# Exploring a minibinder's interface with a GCN5-related N-acetyltransferase

The surface this binder covers is a mix of helices and loops, with leucines and aromatic rings set among many arginines. It belongs to a GCN5-related N-acetyltransferase from Actinomycetes.

Target sequence: MADRARLLSRYRELVLDELPRQARAEGWVVTADHCFGRIVLDHAVQARWYDVLDRRRSPAFAQLDDDRLAAAVALAERIAAEGDPLLRELDAQSLAWRGKRAGGRARPA

Starting minibinder, 79 residues: NKEELEITPSMEKFVKKNFKKVVKKLGKEKIFDKSMKLFKKNPDLFWIVYNFLAQDDFDIIKEGKIVLKIVEKELKKAQ

Every structure and binding outcome here is a computer prediction, with nothing measured in an assay. Each step makes substitutions in the binder, always starting from the best design so far.

## Step 1: A to N at position 54, D to W at position 57

Q: Binder A54, in helix 3, rests against target H34. Loop residue D57 forms salt bridges with target R48 and R98 and hydrogen-bonds to target Y50. With N54 and W57 swapped in, does the binder hold on differently?

A: Yes, its predicted hold is far weaker, so both are dropped. No reliable bound structure emerges. Lost charge pairing or crowding at position 54 could be responsible.

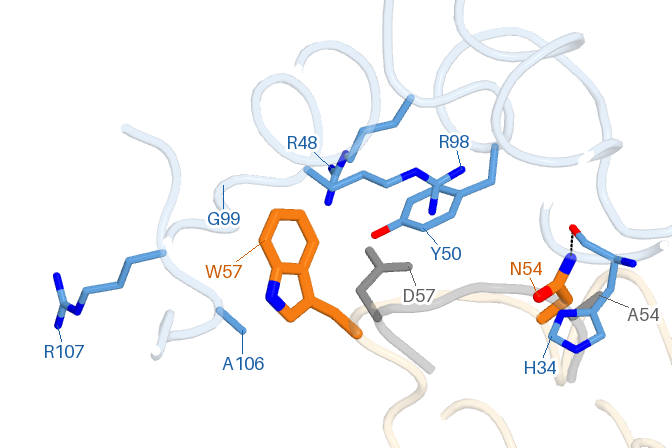
A to N at position 54 and D to W at position 57 (old side chains gray, new orange), with target H34, R48, Y50 and R98 in blue. Here and below, any dashes link polar atoms that lie close in one sampled model; the discussion ignores those that don't recur across predictions.

## Step 2: E to Y at position 4, I to Q at position 70

Q: Binder loop residue E4 touches target F61 and hydrogen-bonds through its backbone to target R12. I70, in helix 4, grazes target R56. How do Y4 and Q70 change predicted affinity?

A: It rises, and both carry forward. Y4 lies against target L8, P59 and F61, while Q70 makes no lasting contact. A ring covering this nonpolar patch is the likelier cause, though the substitutions come together.

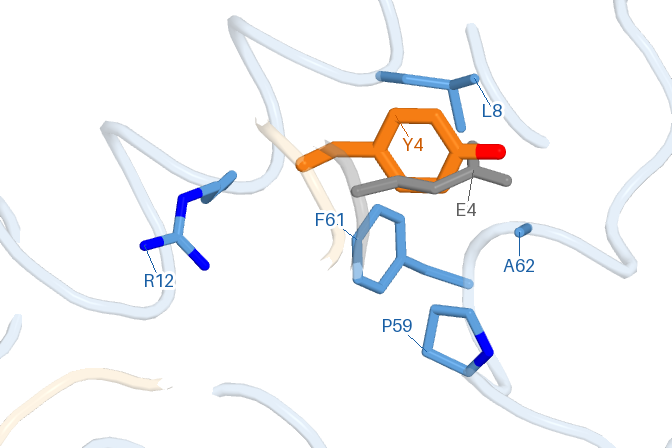
E to Y at position 4, with target L8, P59 and F61.

## Step 3: L to V at position 5, I to L at position 48

Q: Binder loop residue L5 touches target P59, and I48, in helix 3, touches target R56. Would V5 and L48 make binding worse or better?

A: Far worse, by prediction, and neither stays. The binder cannot be placed with confidence, so no contacts explain why such conservative changes cost so much.

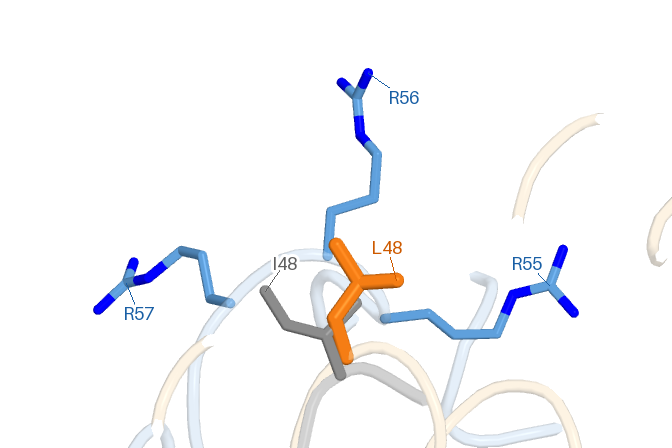
I to L at position 48, with target R55, R56 and R57.

## Step 4: D to P at position 44, D to T at position 57

Q: Binder D44, in helix 3, hydrogen-bonds to target S58, and D57 pairs with target R48 and R98. Do P44 and T57 leave binding better or worse than in the best design so far?

A: Predicted binding is worse, and both are discarded. P44 bonds to target S58 through its backbone, but T57 only brushes target K100. The missing salt bridges probably contribute.

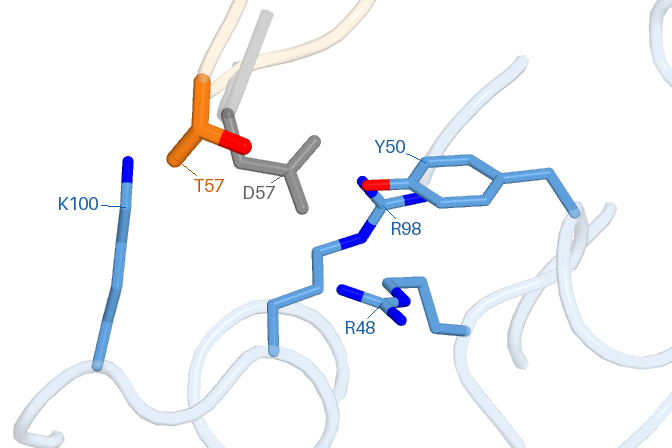
D to T at position 57, with target R48, Y50, R98 and K100.

## Step 5: E to M at position 3, M to Q at position 11

Q: The backbone of binder loop residue E3 bonds to target R12, and M11, in helix 1, leans on target L16. True or false: M3 and Q11 would cost some binding.

A: True, and the large predicted loss rules them out. M3 scarcely reaches target R12, and Q11 trades target L16 for a hydrogen bond to target D33, perhaps a poor exchange for nonpolar contact.

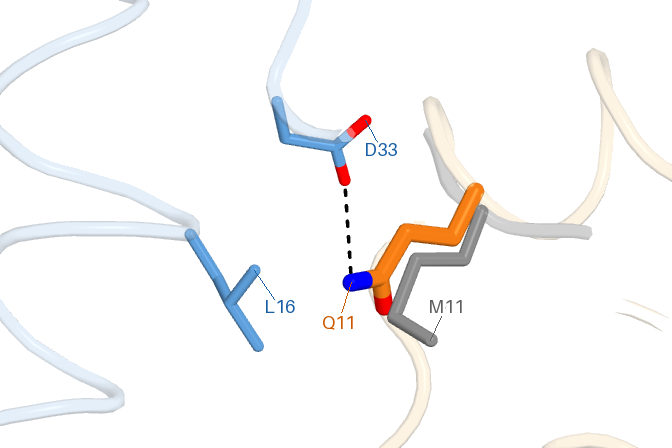
M to Q at position 11, with target L16 and D33.

## Step 6: F to T at position 14, E to A at position 63

Q: Binder F14, in helix 1, sits against target H34, and E63, in helix 4, forms a salt bridge with target R55. What are T14 and A63 likely to do to binding?

A: They are predicted to diminish it and are set aside. T14 still touches target H34, but A63 cannot pair with arginine. Losing either the ring or the charge may matter.

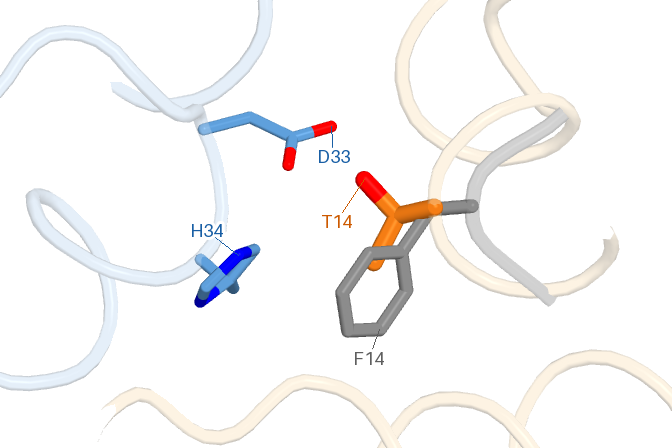
F to T at position 14, with target D33 and H34.

## Step 7: Y to W at position 4, D to W at position 56

Q: Binder Y4 covers target L8, P59 and F61, while loop residue D56 forms salt bridges with target R98 and K100. Does tryptophan at both positions alter the binder's hold?

A: Yes, the modelled hold weakens greatly, so neither is kept. W4 adds contact with target R12 and A62, and W56 spreads over target L95, K100, R105 and R107. Broader contact apparently cannot replace the lost salt bridges.

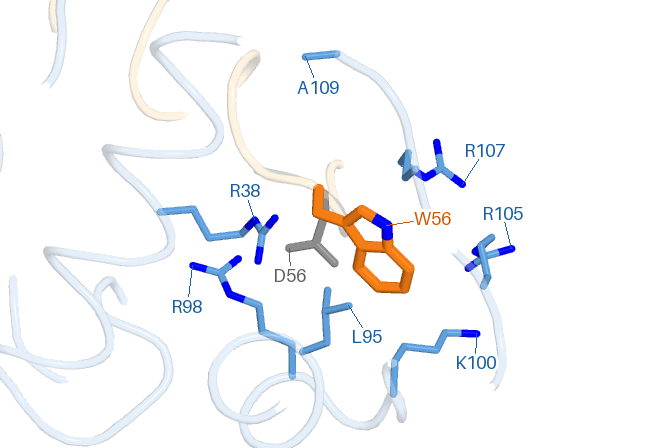
D to W at position 56, with target L95, R98, K100, R105 and R107.

## Step 8: L to E at position 5, F to Y at position 14

Q: Binder L5 touches target P59, and F14 touches target H34. What happens to predicted affinity with E5 and Y14?

A: It falls, and both are dropped. Each keeps its partner, yet binder M11, W47 and Y50 lose contacts with target L16, F61 and D33, respectively. The more polar side chains may shift the surrounding fit.

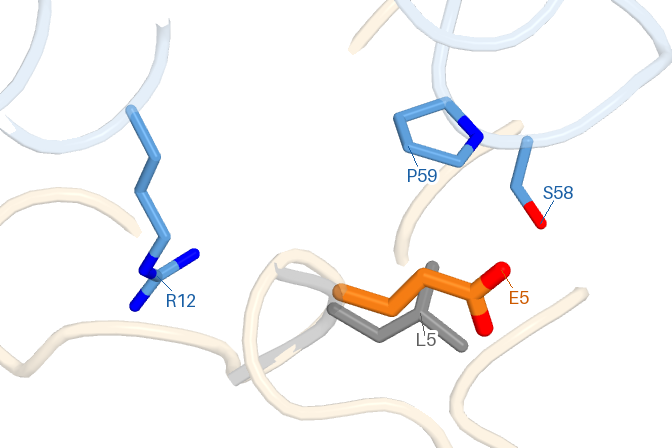
L to E at position 5, with target R12, S58 and P59.

## Step 9: S to D at position 10, M to H at position 11

Q: In binder helix 1, S10 hydrogen-bonds to target D33 and M11 meets target L16. Would D10 and H11 make a worse binder or a better one?

A: A far worse one in the prediction, with no dependable placement, so neither stays. D10 may repel target D33, and histidine may suit the target's leucine poorly.

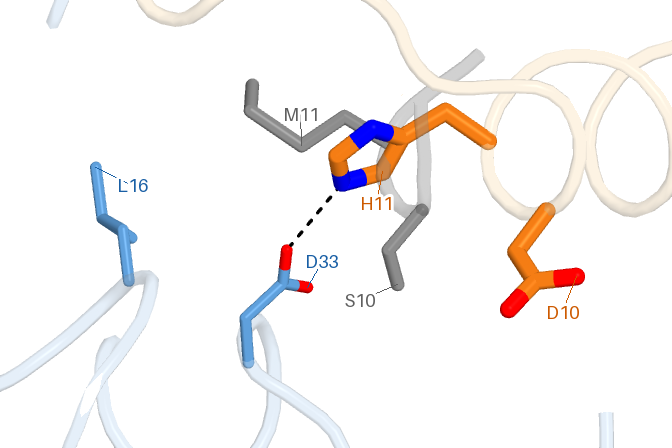
S to D at position 10 and M to H at position 11, with target L16 and D33.

## Step 10: N to T at position 51, F to D at position 52

Q: In binder helix 3, N51 touches target W49 and hydrogen-bonds to the backbone of target R55 and R57. F52 lies along target R55 and R56. Do T51 and D52 leave binding better or worse?

A: Computed binding is worse, and both are discarded. D52 gains salt bridges with target R55 and R56, but T51 loses those backbone bonds and binder Q55 leaves target W49. The new charge pairs seemingly cannot make up for the altered fit.

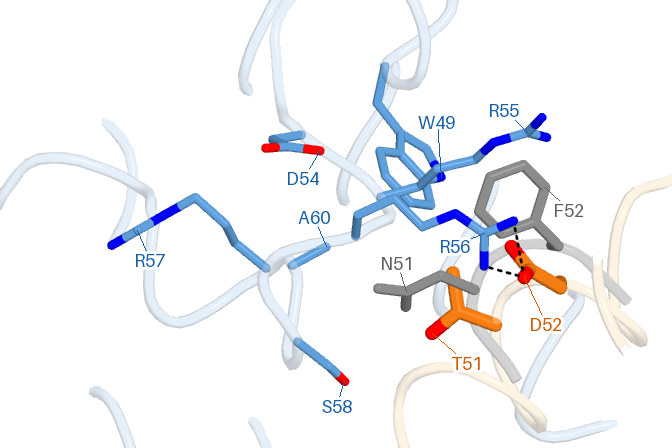
N to T at position 51 and F to D at position 52, with target W49, R55, R56 and R57.

## Step 11: D to E at position 44

Q: Binder D44 touches and hydrogen-bonds to target S58. True or false: lengthening it to E44 would cost some binding.

A: False; predicted binding improves, and E44 carries forward. It only skims target S58, while binder I48 gains contact with target R57. The longer side chain may let helix 3 settle differently, though the contacts offer little explanation.

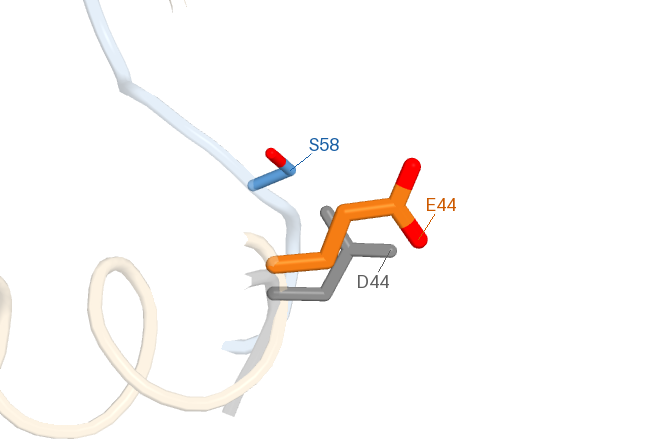
D to E at position 44, with target S58.

## Step 12: W to Y at position 47

Q: Binder W47, in helix 3, nestles among target L16, S58, P59 and F61. What is Y47 likely to do?

A: Likely nothing: predicted binding is about equal, so W47 stays. Y47 loses target F61 but keeps the other partners, and binder E6 gains a salt bridge with target R12, which may compensate.

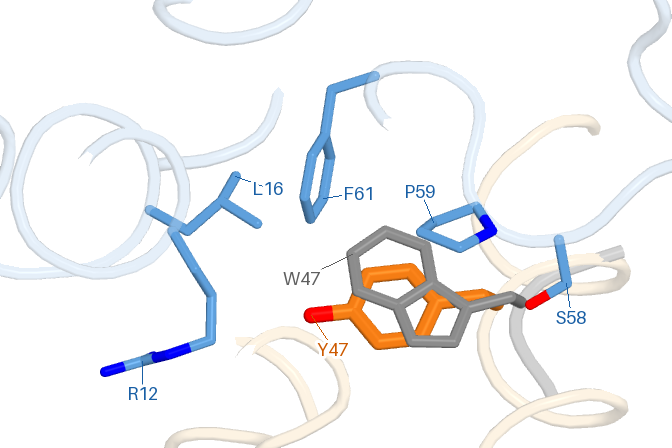
W to Y at position 47, with target L16, S58, P59 and F61.

## Step 13: Y to E at position 4, Q to I at position 70

Q: Binder Y4 now covers target L8, P59, F61 and A62, while Q70 has no regular partner. Does restoring E4 and I70 change the hold?

A: Yes, the predicted hold loosens, so Y4 and Q70 remain. E4 keeps only target F61 from that patch, and I70 meets target R56. This mirrors step 2, again without separating the two substitutions.

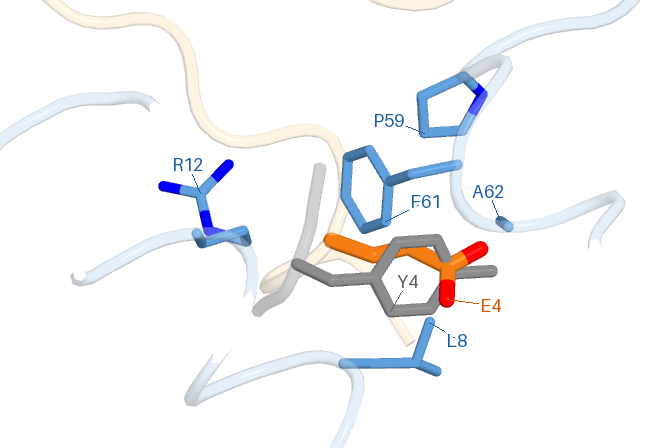
Y to E at position 4, with target L8, P59, F61 and A62.

## Step 14: E to P at position 6, F to W at position 14

Q: The backbone of binder loop residue E6 hydrogen-bonds to target R12, and F14 adjoins target H34. How does predicted affinity respond to P6 and W14?

A: It falls sharply, and both are dropped. P6 touches target R12 and L16 without that bond, possibly because proline lacks a backbone NH. W14 still meets target H34, but its bulk may disturb binder S10, which loses its bond to target D33.

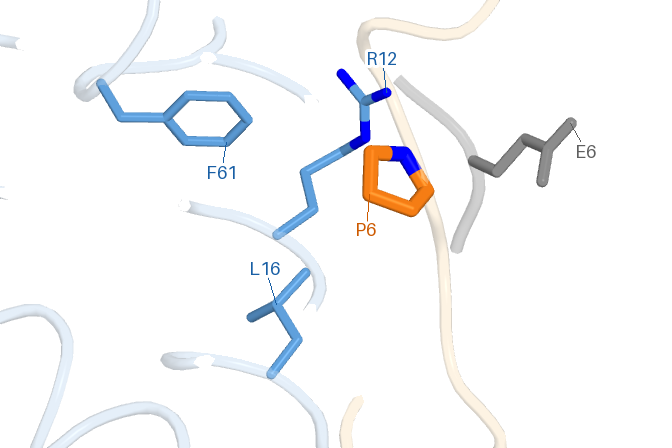
E to P at position 6, with target R12, L16 and F61.

## Step 15: W to F at position 47, Q to E at position 55

Q: Binder W47 contacts target L16, S58, P59 and F61. Loop residue Q55 rests on target W49 and Y50 and hydrogen-bonds to target R98. Would F47 and E55 worsen binding or improve it?

A: They are predicted to worsen it greatly, so neither stays. E55 gains a salt bridge with target R98, but F47 loses target L16 and F61. The smaller ring may be at fault, as may placing another acid beside binder D56 and D57.

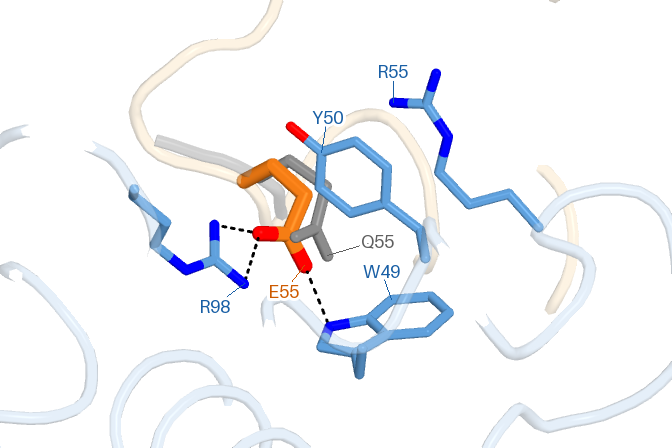
Q to E at position 55, with target W49, Y50 and R98.

## Step 16: N to V at position 51, A to N at position 54

Q: Binder N51 bonds to the backbone of target R55 and R57, and A54 abuts target H34. Is binding better or worse with V51 and N54?

A: Far worse as modelled, with no trustworthy bound structure, and both are discarded. Valine's side chain cannot hydrogen-bond, and asparagine may be too large for position 54.

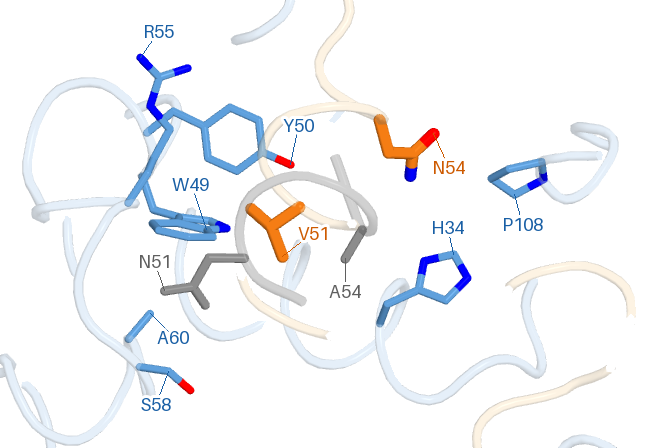
N to V at position 51 and A to N at position 54, with target H34, W49 and R55.

## Step 17: E to K at position 6, A to G at position 54

Q: Binder E6 bonds through its backbone to target R12, and A54 touches target H34. True or false: K6 and G54 would cost some binding.

A: False; predicted binding gains, and both are kept. K6 preserves the backbone bond, while the backbone of G54 hydrogen-bonds to target H34. Removing a methyl group may allow a closer approach, though lysine could also contribute.

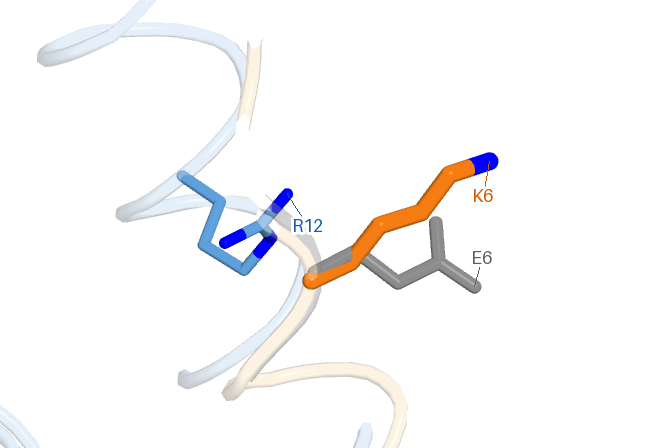
E to K at position 6, with target R12.

## What this target wants from a binder

The best design overall comes from step 17. It carries Y4, K6, E44, G54 and Q70, and is predicted to bind far better than the start.

Final sequence: NKEYLKITPSMEKFVKKNFKKVVKKLGKEKIFDKSMKLFKKNPELFWIVYNFLGQDDFDIIKEGKIVLKQVEKELKKAQ

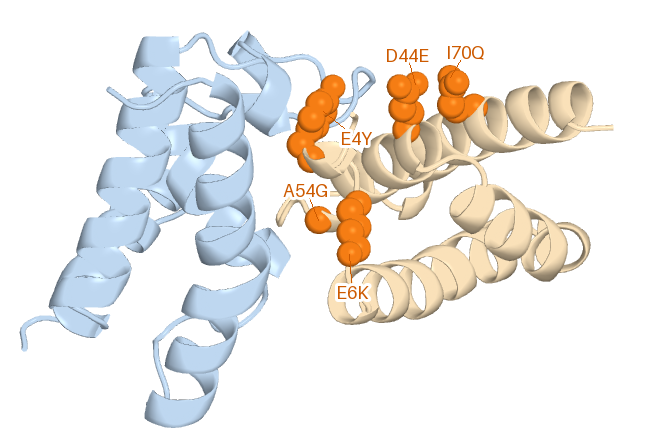
The final complex, with the target pale blue, the binder pale orange and side chains that differ from the start as orange spheres.

The predictions favor nonpolar cover for the target's L8, L16, P59 and F61, supplied by tyrosine at binder position 4, leucine at 5, methionine at 11, and tryptophan or tyrosine at 47. They also favor acids at binder positions 56, 57 and 63, facing the target's R48, R55, R98 and K100.

Between these regions, close fit seems to matter. Binder S10 and Y50 hydrogen-bond to target D33, binder N51 to the target backbone, and neutral binder Q55 to target W49 and R98. Binder I48 and F52 lie along target R56. Beside target H34, the predictions prefer phenylalanine at position 14 and a tiny residue at 54. Glutamate at 44 is the only gain traced to a single substitution, so most of these preferences remain inferences.

The predictions argue against trading the acids at 56 and 57 for bulk, placing an acid opposite target D33, or putting proline at 6, a polar residue at 11 or asparagine at 54. Extra contacts and new salt bridges do not reliably improve predicted binding when existing interactions are lost along the way.